Designing a minibinder against a gammaproteobacterial lipoprotein

A phenylalanine on a short helix marks one edge of this site. Beside it, strands and loops present a mixture of leucines, arginines and a glutamine. The target is a lipoprotein from Gammaproteobacteria, possibly just one domain of it, and the binder is a helical protein of 66 residues.

Target sequence: MRPLTRLVPLALLLLAGCAGPLPQPDPQMAWVELRSAPANTLLAERLDGERLSDGRYFQVTPGRHVLEVRFQYELYGGSGGGGGGFGEPVQINCYQQVVYDGFEAGRRYRLEVRPQLRRALALLSDERGEVVARSNFQTSRCPPY

Starting binder sequence: SLEALEEFQYLFVKYSDEYGRLSKEGFEELKEKVKKLFTKEEKKEIKEMFHSDFGFSKSFLNELLQ

Predicted complex (target, then binder):
């Protein structure tokens, strides 16, 4: 088994700069849209442990999957709540994993991530807006915190 | 307990905006909902953990978890 090392850097660049249209959803799969506040970054990082080349969405077969996202936002120190200080914002980087075993073909889901100061919470909801899965403390990491 | 911590995180999302900010109204709603979530004994430990892990101020936590 031999790695294709010369292709890895190019694939990482494609994750950062995709500008083309989204692919058409496969009716035999589930589509997961990503949602976060406009100033924040939310990218699909891994599906079932495998790194993805397009970070704009997940598309998964029916059943159980582990979705991993990278979430980046700014946190203002004492001034983050509207203070008048000279503090620089701190960039927070989080990895969130959500496990859901009920993905259905032809269905659309939303994975939303929101900050909670130095932590974050990911929520997976179905088409009706019901939350069907969440990240937890064990699957949520925001180094160095 | 772990279940109570996860319920708090969910309630916080419910009453905050997409940037994780609480309005005055959102804070009062959250305060009301968390009254039953922790025992008196748990509140002390939870305040220390929320301060150290999330970065909530101690004054905020004292008001929230009266």

Nothing here is measured in a lab: structures and outcomes alike come from computer prediction. Each mutant is built on, and compared with, the best design so far, called the template. Mutations are always in the binder and come in pairs, so an outcome belongs to the pair.

1. F12I and V13T alter the binder's first helix, where F12 rests on target Q116, while V13 meets target L121 and L123 and makes a backbone hydrogen bond with target R114. Does this mutant still hold onto the target as well as before? Prediction: no, far less well. It has no reliable docked position. Threonine may be too polar for the leucines, and both new residues branch close to the backbone, which helices tend to dislike.

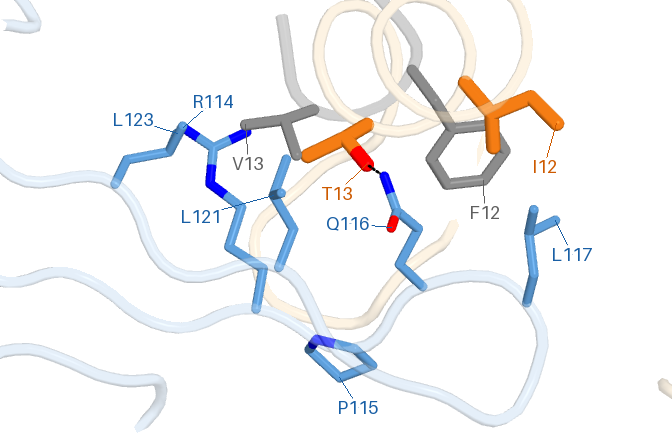
V13T and F12I near target R114, Q116, L121 and L123, with old side chains gray, new ones orange and target residues blue. Each close-up shows one of several predicted models, with close polar atoms joined by dashes; the discussion ignores those that don't recur across predictions.

2. Y10A and F56I replace two rings: Y10 in the first helix lies against target L123 and R134, and F56 in a loop against target L117. Is the mutant a weaker or stronger partner? Prediction: much weaker, it appears. The model cannot place it with confidence, plausibly because smaller side chains leave both leucines poorly covered.

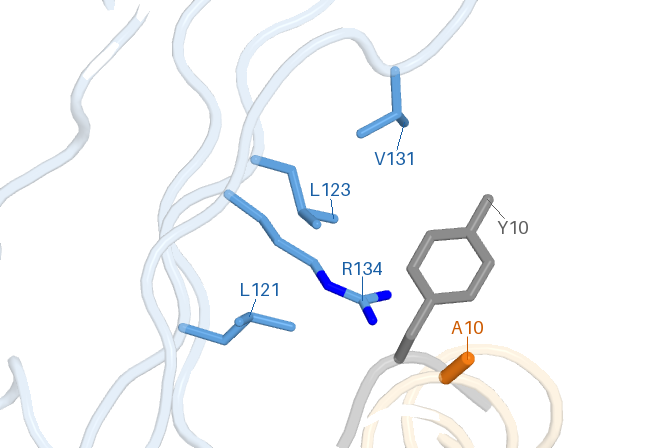
Y10A beside target L121, L123, V131 and R134.

3. E18K and Y19N change the loop after the first helix, where E18 touches target A37 and Y19 covers target A37 and A39. Which direction does the affinity move? Prediction: sharply downward. No dependable complex emerges. Asparagine offers little nonpolar surface to the alanines, and lysine may be repelled by nearby target R114.

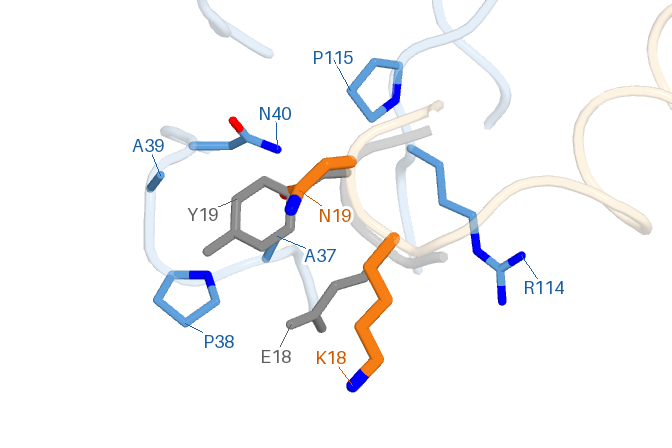
E18K and Y19N near target A37, P38, A39 and R114.

4. V13N and F54W change the valine facing the target's leucines and a ring in the third helix. F54 sits among target Q116, R119 and F137, and its backbone hydrogen-bonds to that of target R118. Is the hold as good as before? Prediction: no, it is far poorer. The binding position becomes uncertain. Asparagine, like threonine, may be too polar at position 13, and tryptophan may be too large at 54.

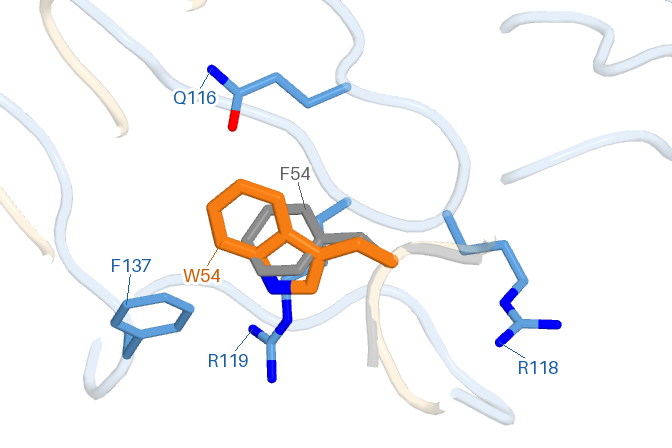
F54W near target Q116, R118, R119 and F137, with the mutant laid onto the earlier design's pose.

5. Q9V and G55D act on either side of target Q116. Binder Q9 hydrogen-bonds to it and touches target L121 and F137, while the loop residue G55 grazes target L117 and R118. Weaker partner or stronger? Prediction: far weaker. No trustworthy pose is found. Valine cannot make glutamine's side-chain hydrogen bonds, and the loop may need glycine's flexibility.

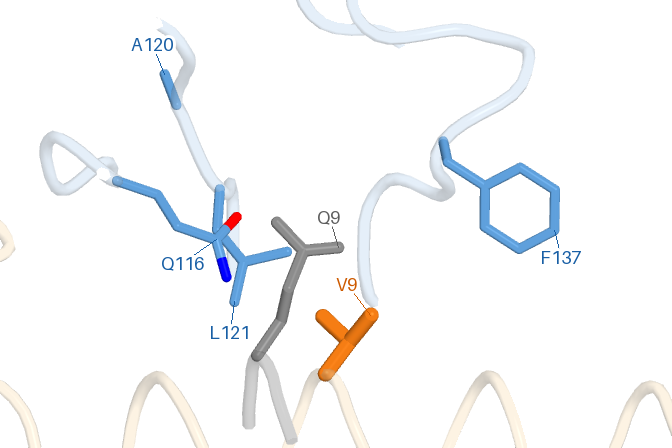
Q9V among target Q116, A120, L121 and F137.

6. L2V and F54L shrink the binder's L2, which only brushes target F137, and F54, which lies among target Q116, R119 and F137. Which way does the affinity go? Prediction: downward. V2 makes no lasting contact. L54 keeps the backbone bond and still meets target R119 and F137, but loses target Q116, and binder Q9 loses its backbone bond to that same glutamine. Leucine probably fills this space less fully than a ring.

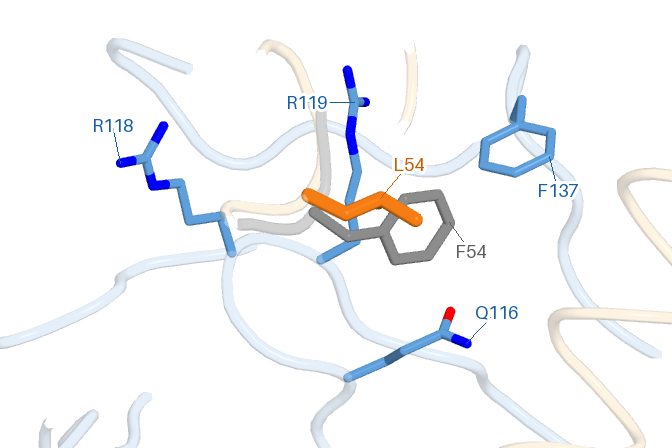
F54L beside target Q116, R118, R119 and F137.

7. Y10R and G55A replace the tyrosine on target L123 and R134 and the glycine skimming target L117 and R118. Does the mutant hold on equally well? Prediction: no, much less well. Its placement is unresolved. Arginine would bring a positive charge up to target R134, and even alanine may strain a turn shaped around glycine.

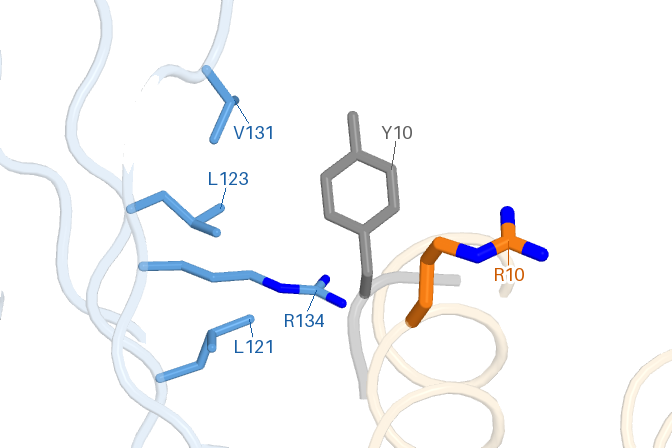
Y10R near target L121, L123, V131 and R134.

8. E7W and G55Y put large rings at the binder's E7, which hardly reaches target R134, and at G55, beside target L117 and R118. Is this a weaker or stronger partner? Prediction: considerably weaker. W7 finds no consistent contact. Y55 leans on target R118 and the first helix gains contacts, but binder S52 and F54 lose their backbone bonds to R118, and binder Y19 leaves target A39. The new contacts seem a poor trade for those bonds.

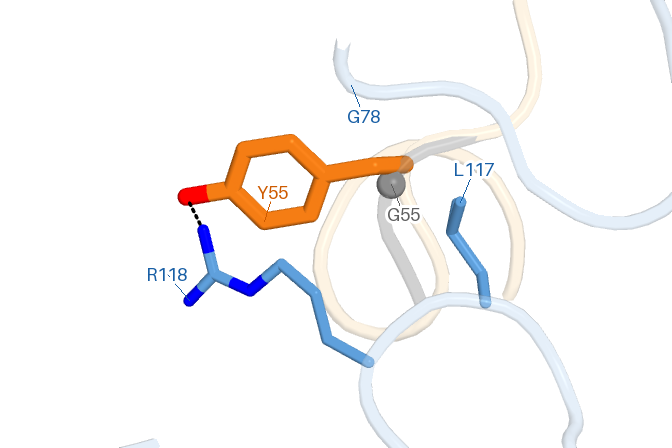
G55Y beside target G78, L117 and R118.

9. L2H and Y10H place histidines in the first helix, where L2 grazes target F137 and Y10 meets target L123 and R134. Where does the affinity move? Prediction: steeply downward. The model settles on no convincing arrangement. Histidine is aromatic, but may be too small and polar to stand in for this tyrosine.

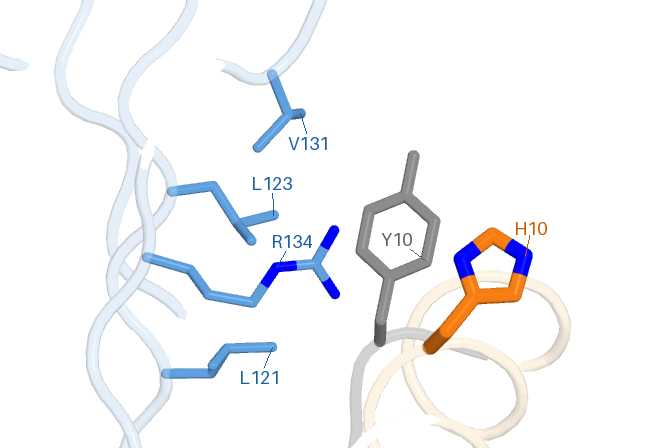
Y10H near target L121, L123, V131 and R134.

10. L5F and F56L exchange side-chain types between the binder's L5, against target F137, and F56, against target L117. Does the mutant hold on as well as the template? Prediction: no, less well. Both new residues keep their partners. Binder E6 gains a hydrogen bond to the backbone of target F137 and binder Y10 reaches target V131, but binder F54 loses F137. That loss, or thinner cover over L117, may explain the drop.

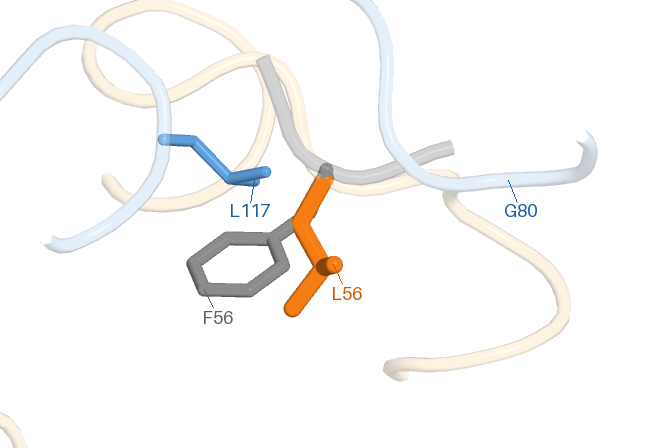
F56L near target G80 and L117.

11. D17T and F54L change a loop aspartate at the fringe of target R114 and the ring among target Q116, R119 and F137. Is the partnership weaker or stronger? Prediction: much weaker. T17 remains marginal. L54 keeps its backbone bond and target R119, but loses both Q116 and F137. Poorer filling at 54 is again a likely cause, perhaps compounded by removing a negative charge near R114.

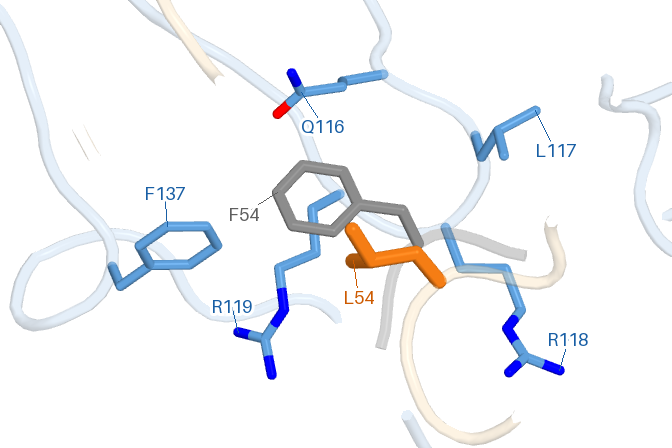
F54L among target Q116, L117, R118, R119 and F137.

12. F12Y and E18P add a hydroxyl to the ring on target Q116 and replace the loop glutamate touching target A37. Which direction does the affinity take? Prediction: upward, and this mutant becomes the template. Y12 stays on Q116, while P18 lightly brushes target A37, R114 and P115. Binder E6 gains a contact and Q9 a hydrogen bond, both with target R134, although binder Y10 leaves target L123. Proline may stiffen the loop in a useful shape, and tyrosine may suit its polar neighbour.

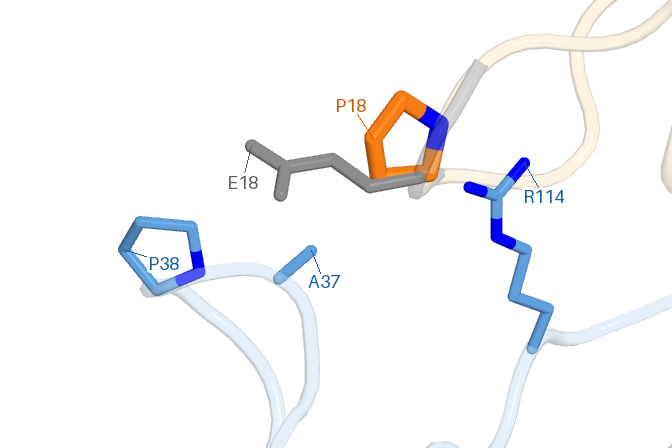
E18P beside target A37, P38 and R114.

13. Y12H and D53E change the ring resting on target Q116 and a third-helix aspartate that forms a salt bridge with target R119. Does the hold remain as good? Prediction: yes, and far better, so both mutations enter the template. H12 hydrogen-bonds to Q116, and the longer E53 keeps the salt bridge. Binder Y10 regains target L123 and R134, and V13 takes over from Q9 in resting against Q116, while binder E6 loses its contacts with R134. The new hydrogen bond is a plausible cause, though glutamate also suits a helix better than aspartate.

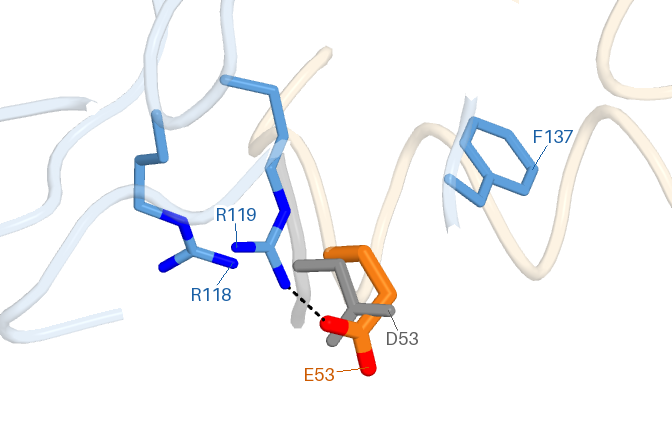
D53E beside target R118, R119 and F137.

14. L5F and V13F enlarge two residues of the first helix: L5 touches target F137, and V13 touches target R114, Q116 and L121. Is the mutant a weaker or stronger partner? Prediction: stronger, it appears, and it is the new template. F5 stays on F137, though binder L2, E6 and Q9 lose that contact. F13 keeps the backbone bond to R114 and spans target E112, R114, L121 and L123. Binder E6 and Q9 hydrogen-bond to target R134. The broader nonpolar cover at 13 probably helps. L5F also appears in the poorer mutant 10, so its own effect is unclear.

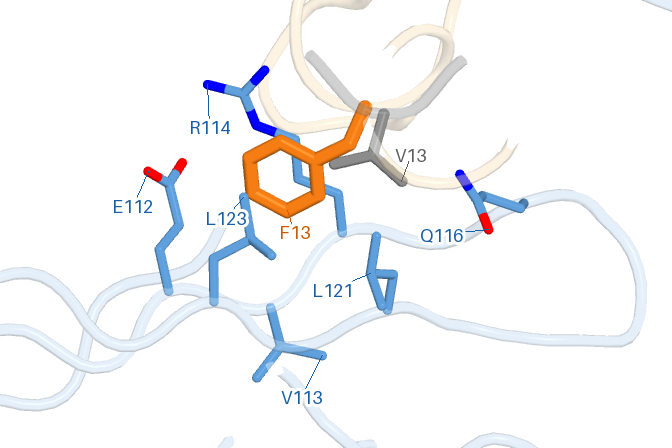
V13F over target E112, R114, Q116, L121 and L123.

15. D17W and M49V replace the aspartate grazing target R114 and a third-helix methionine lying against target F137. Which way does the affinity shift? Prediction: far downward. W17 only skims target E112 and R114, and V49 scarcely reaches F137. Binder P18 loses its contact with target A37, and Y19 loses target P38 and its hydrogen bond to the backbone of target A39. Tryptophan may displace the loop, and valine seems too short.

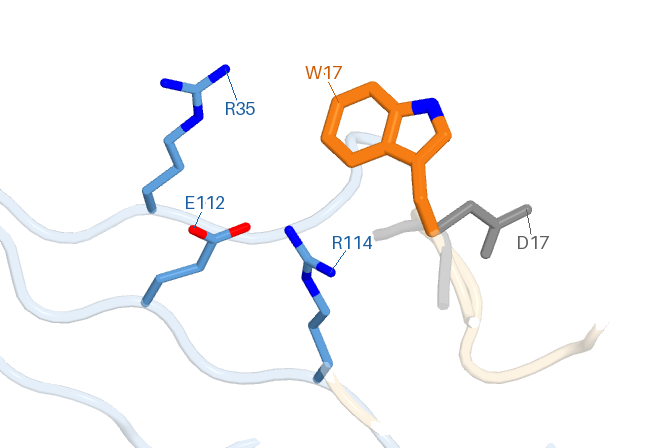
D17W near target R35, E112 and R114.

16. D17Y and Y19F change the same loop, where D17 borders target R114, and Y19 covers target A37, P38 and A39 and hydrogen-bonds to the A39 backbone. Does the mutant hold on as well? Prediction: no, far less well. Y17 settles against target E112 and R114, but F19 leaves the alanine-proline stretch and merely brushes R114. The first helix shifts too, with binder E6 and Q9 losing contacts to target R134. The missing hydroxyl may unmoor the loop, or the ring at 17 may push it aside.

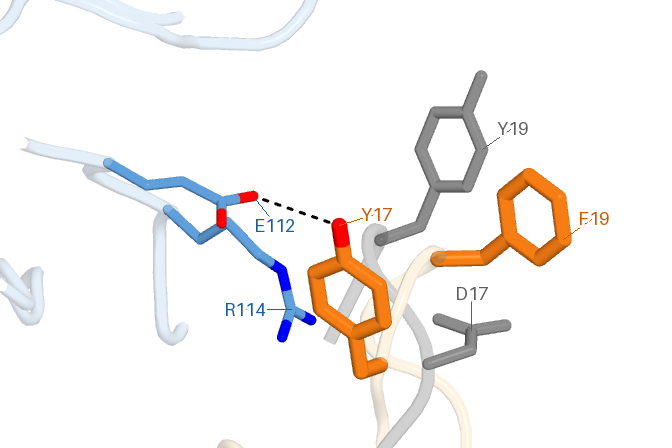
Y19F and D17Y near target E112 and R114, with the old binder laid onto the new pose.

17. Q9W and F54D replace the glutamine hydrogen-bonded to target Q116 and R134, and the ring among target Q116, R119 and F137. Weaker or stronger? Prediction: much weaker. W9 contacts Q116, R119 and F137 but makes none of Q9's hydrogen bonds. D54 forms a salt bridge with R119 but loses the backbone bond to target R118, and binder M49 and E53 leave F137. A new ring and charge pair apparently cannot make up for these losses.

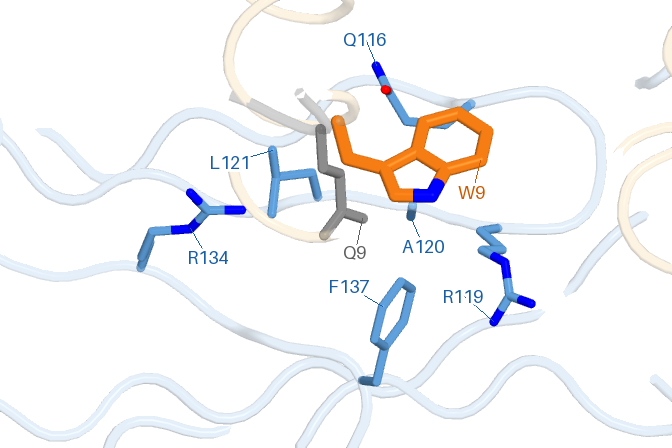
Q9W among target Q116, R119, L121, R134 and F137.

The best design is mutant 14, predicted to bind far better than the start. It carries L5F, F12H (by way of tyrosine), V13F, E18P and D53E.

Final binder sequence: SLEAFEEFQYLHFKYSDPYGRLSKEGFEELKEKVKKLFTKEEKKEIKEMFHSEFGFSKSFLNELLQ

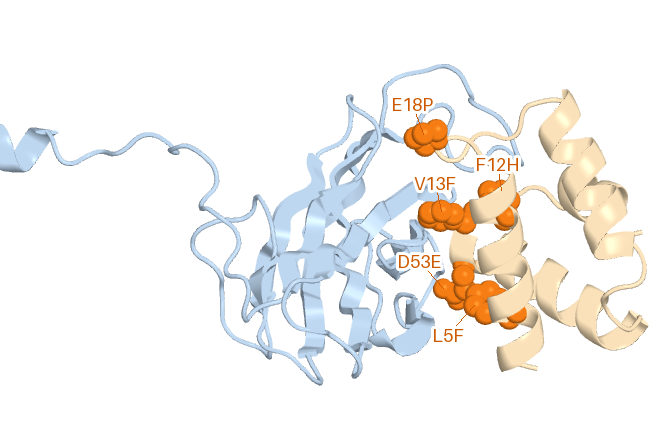
The final complex, with the target pale blue, the binder pale orange and side chains that differ from the start as orange spheres.

What does this target want? Since no mutation is tested alone, each preference is an inference. The predictions favor aromatic cover over the target's leucines: binder F13 on L121 and L123, Y10 on L123, and F56 on L117. They favor nonpolar side chains around target F137, supplied by binder F5, M49 and above all F54, whose backbone also bonds to target R118.

Polar partners complete the modelled interface. Binder Q9 and H12 hydrogen-bond to target Q116, Q9 also reaches target R134, and binder E53 pairs with target R119. In the binder's loops, the predictions favor proline at 18, tyrosine at 19 with its hydroxyl available to the backbone of target A39, and the original D17 and G55.

They disfavor polar residues at binder position 13, small or positive ones at 10, and bulky rings at 17, as well as every replacement tried for Q9, Y19, F54, G55 and F56. An added contact is worth little in these models when it costs the hydrogen bonds to target A39, Q116 or R118.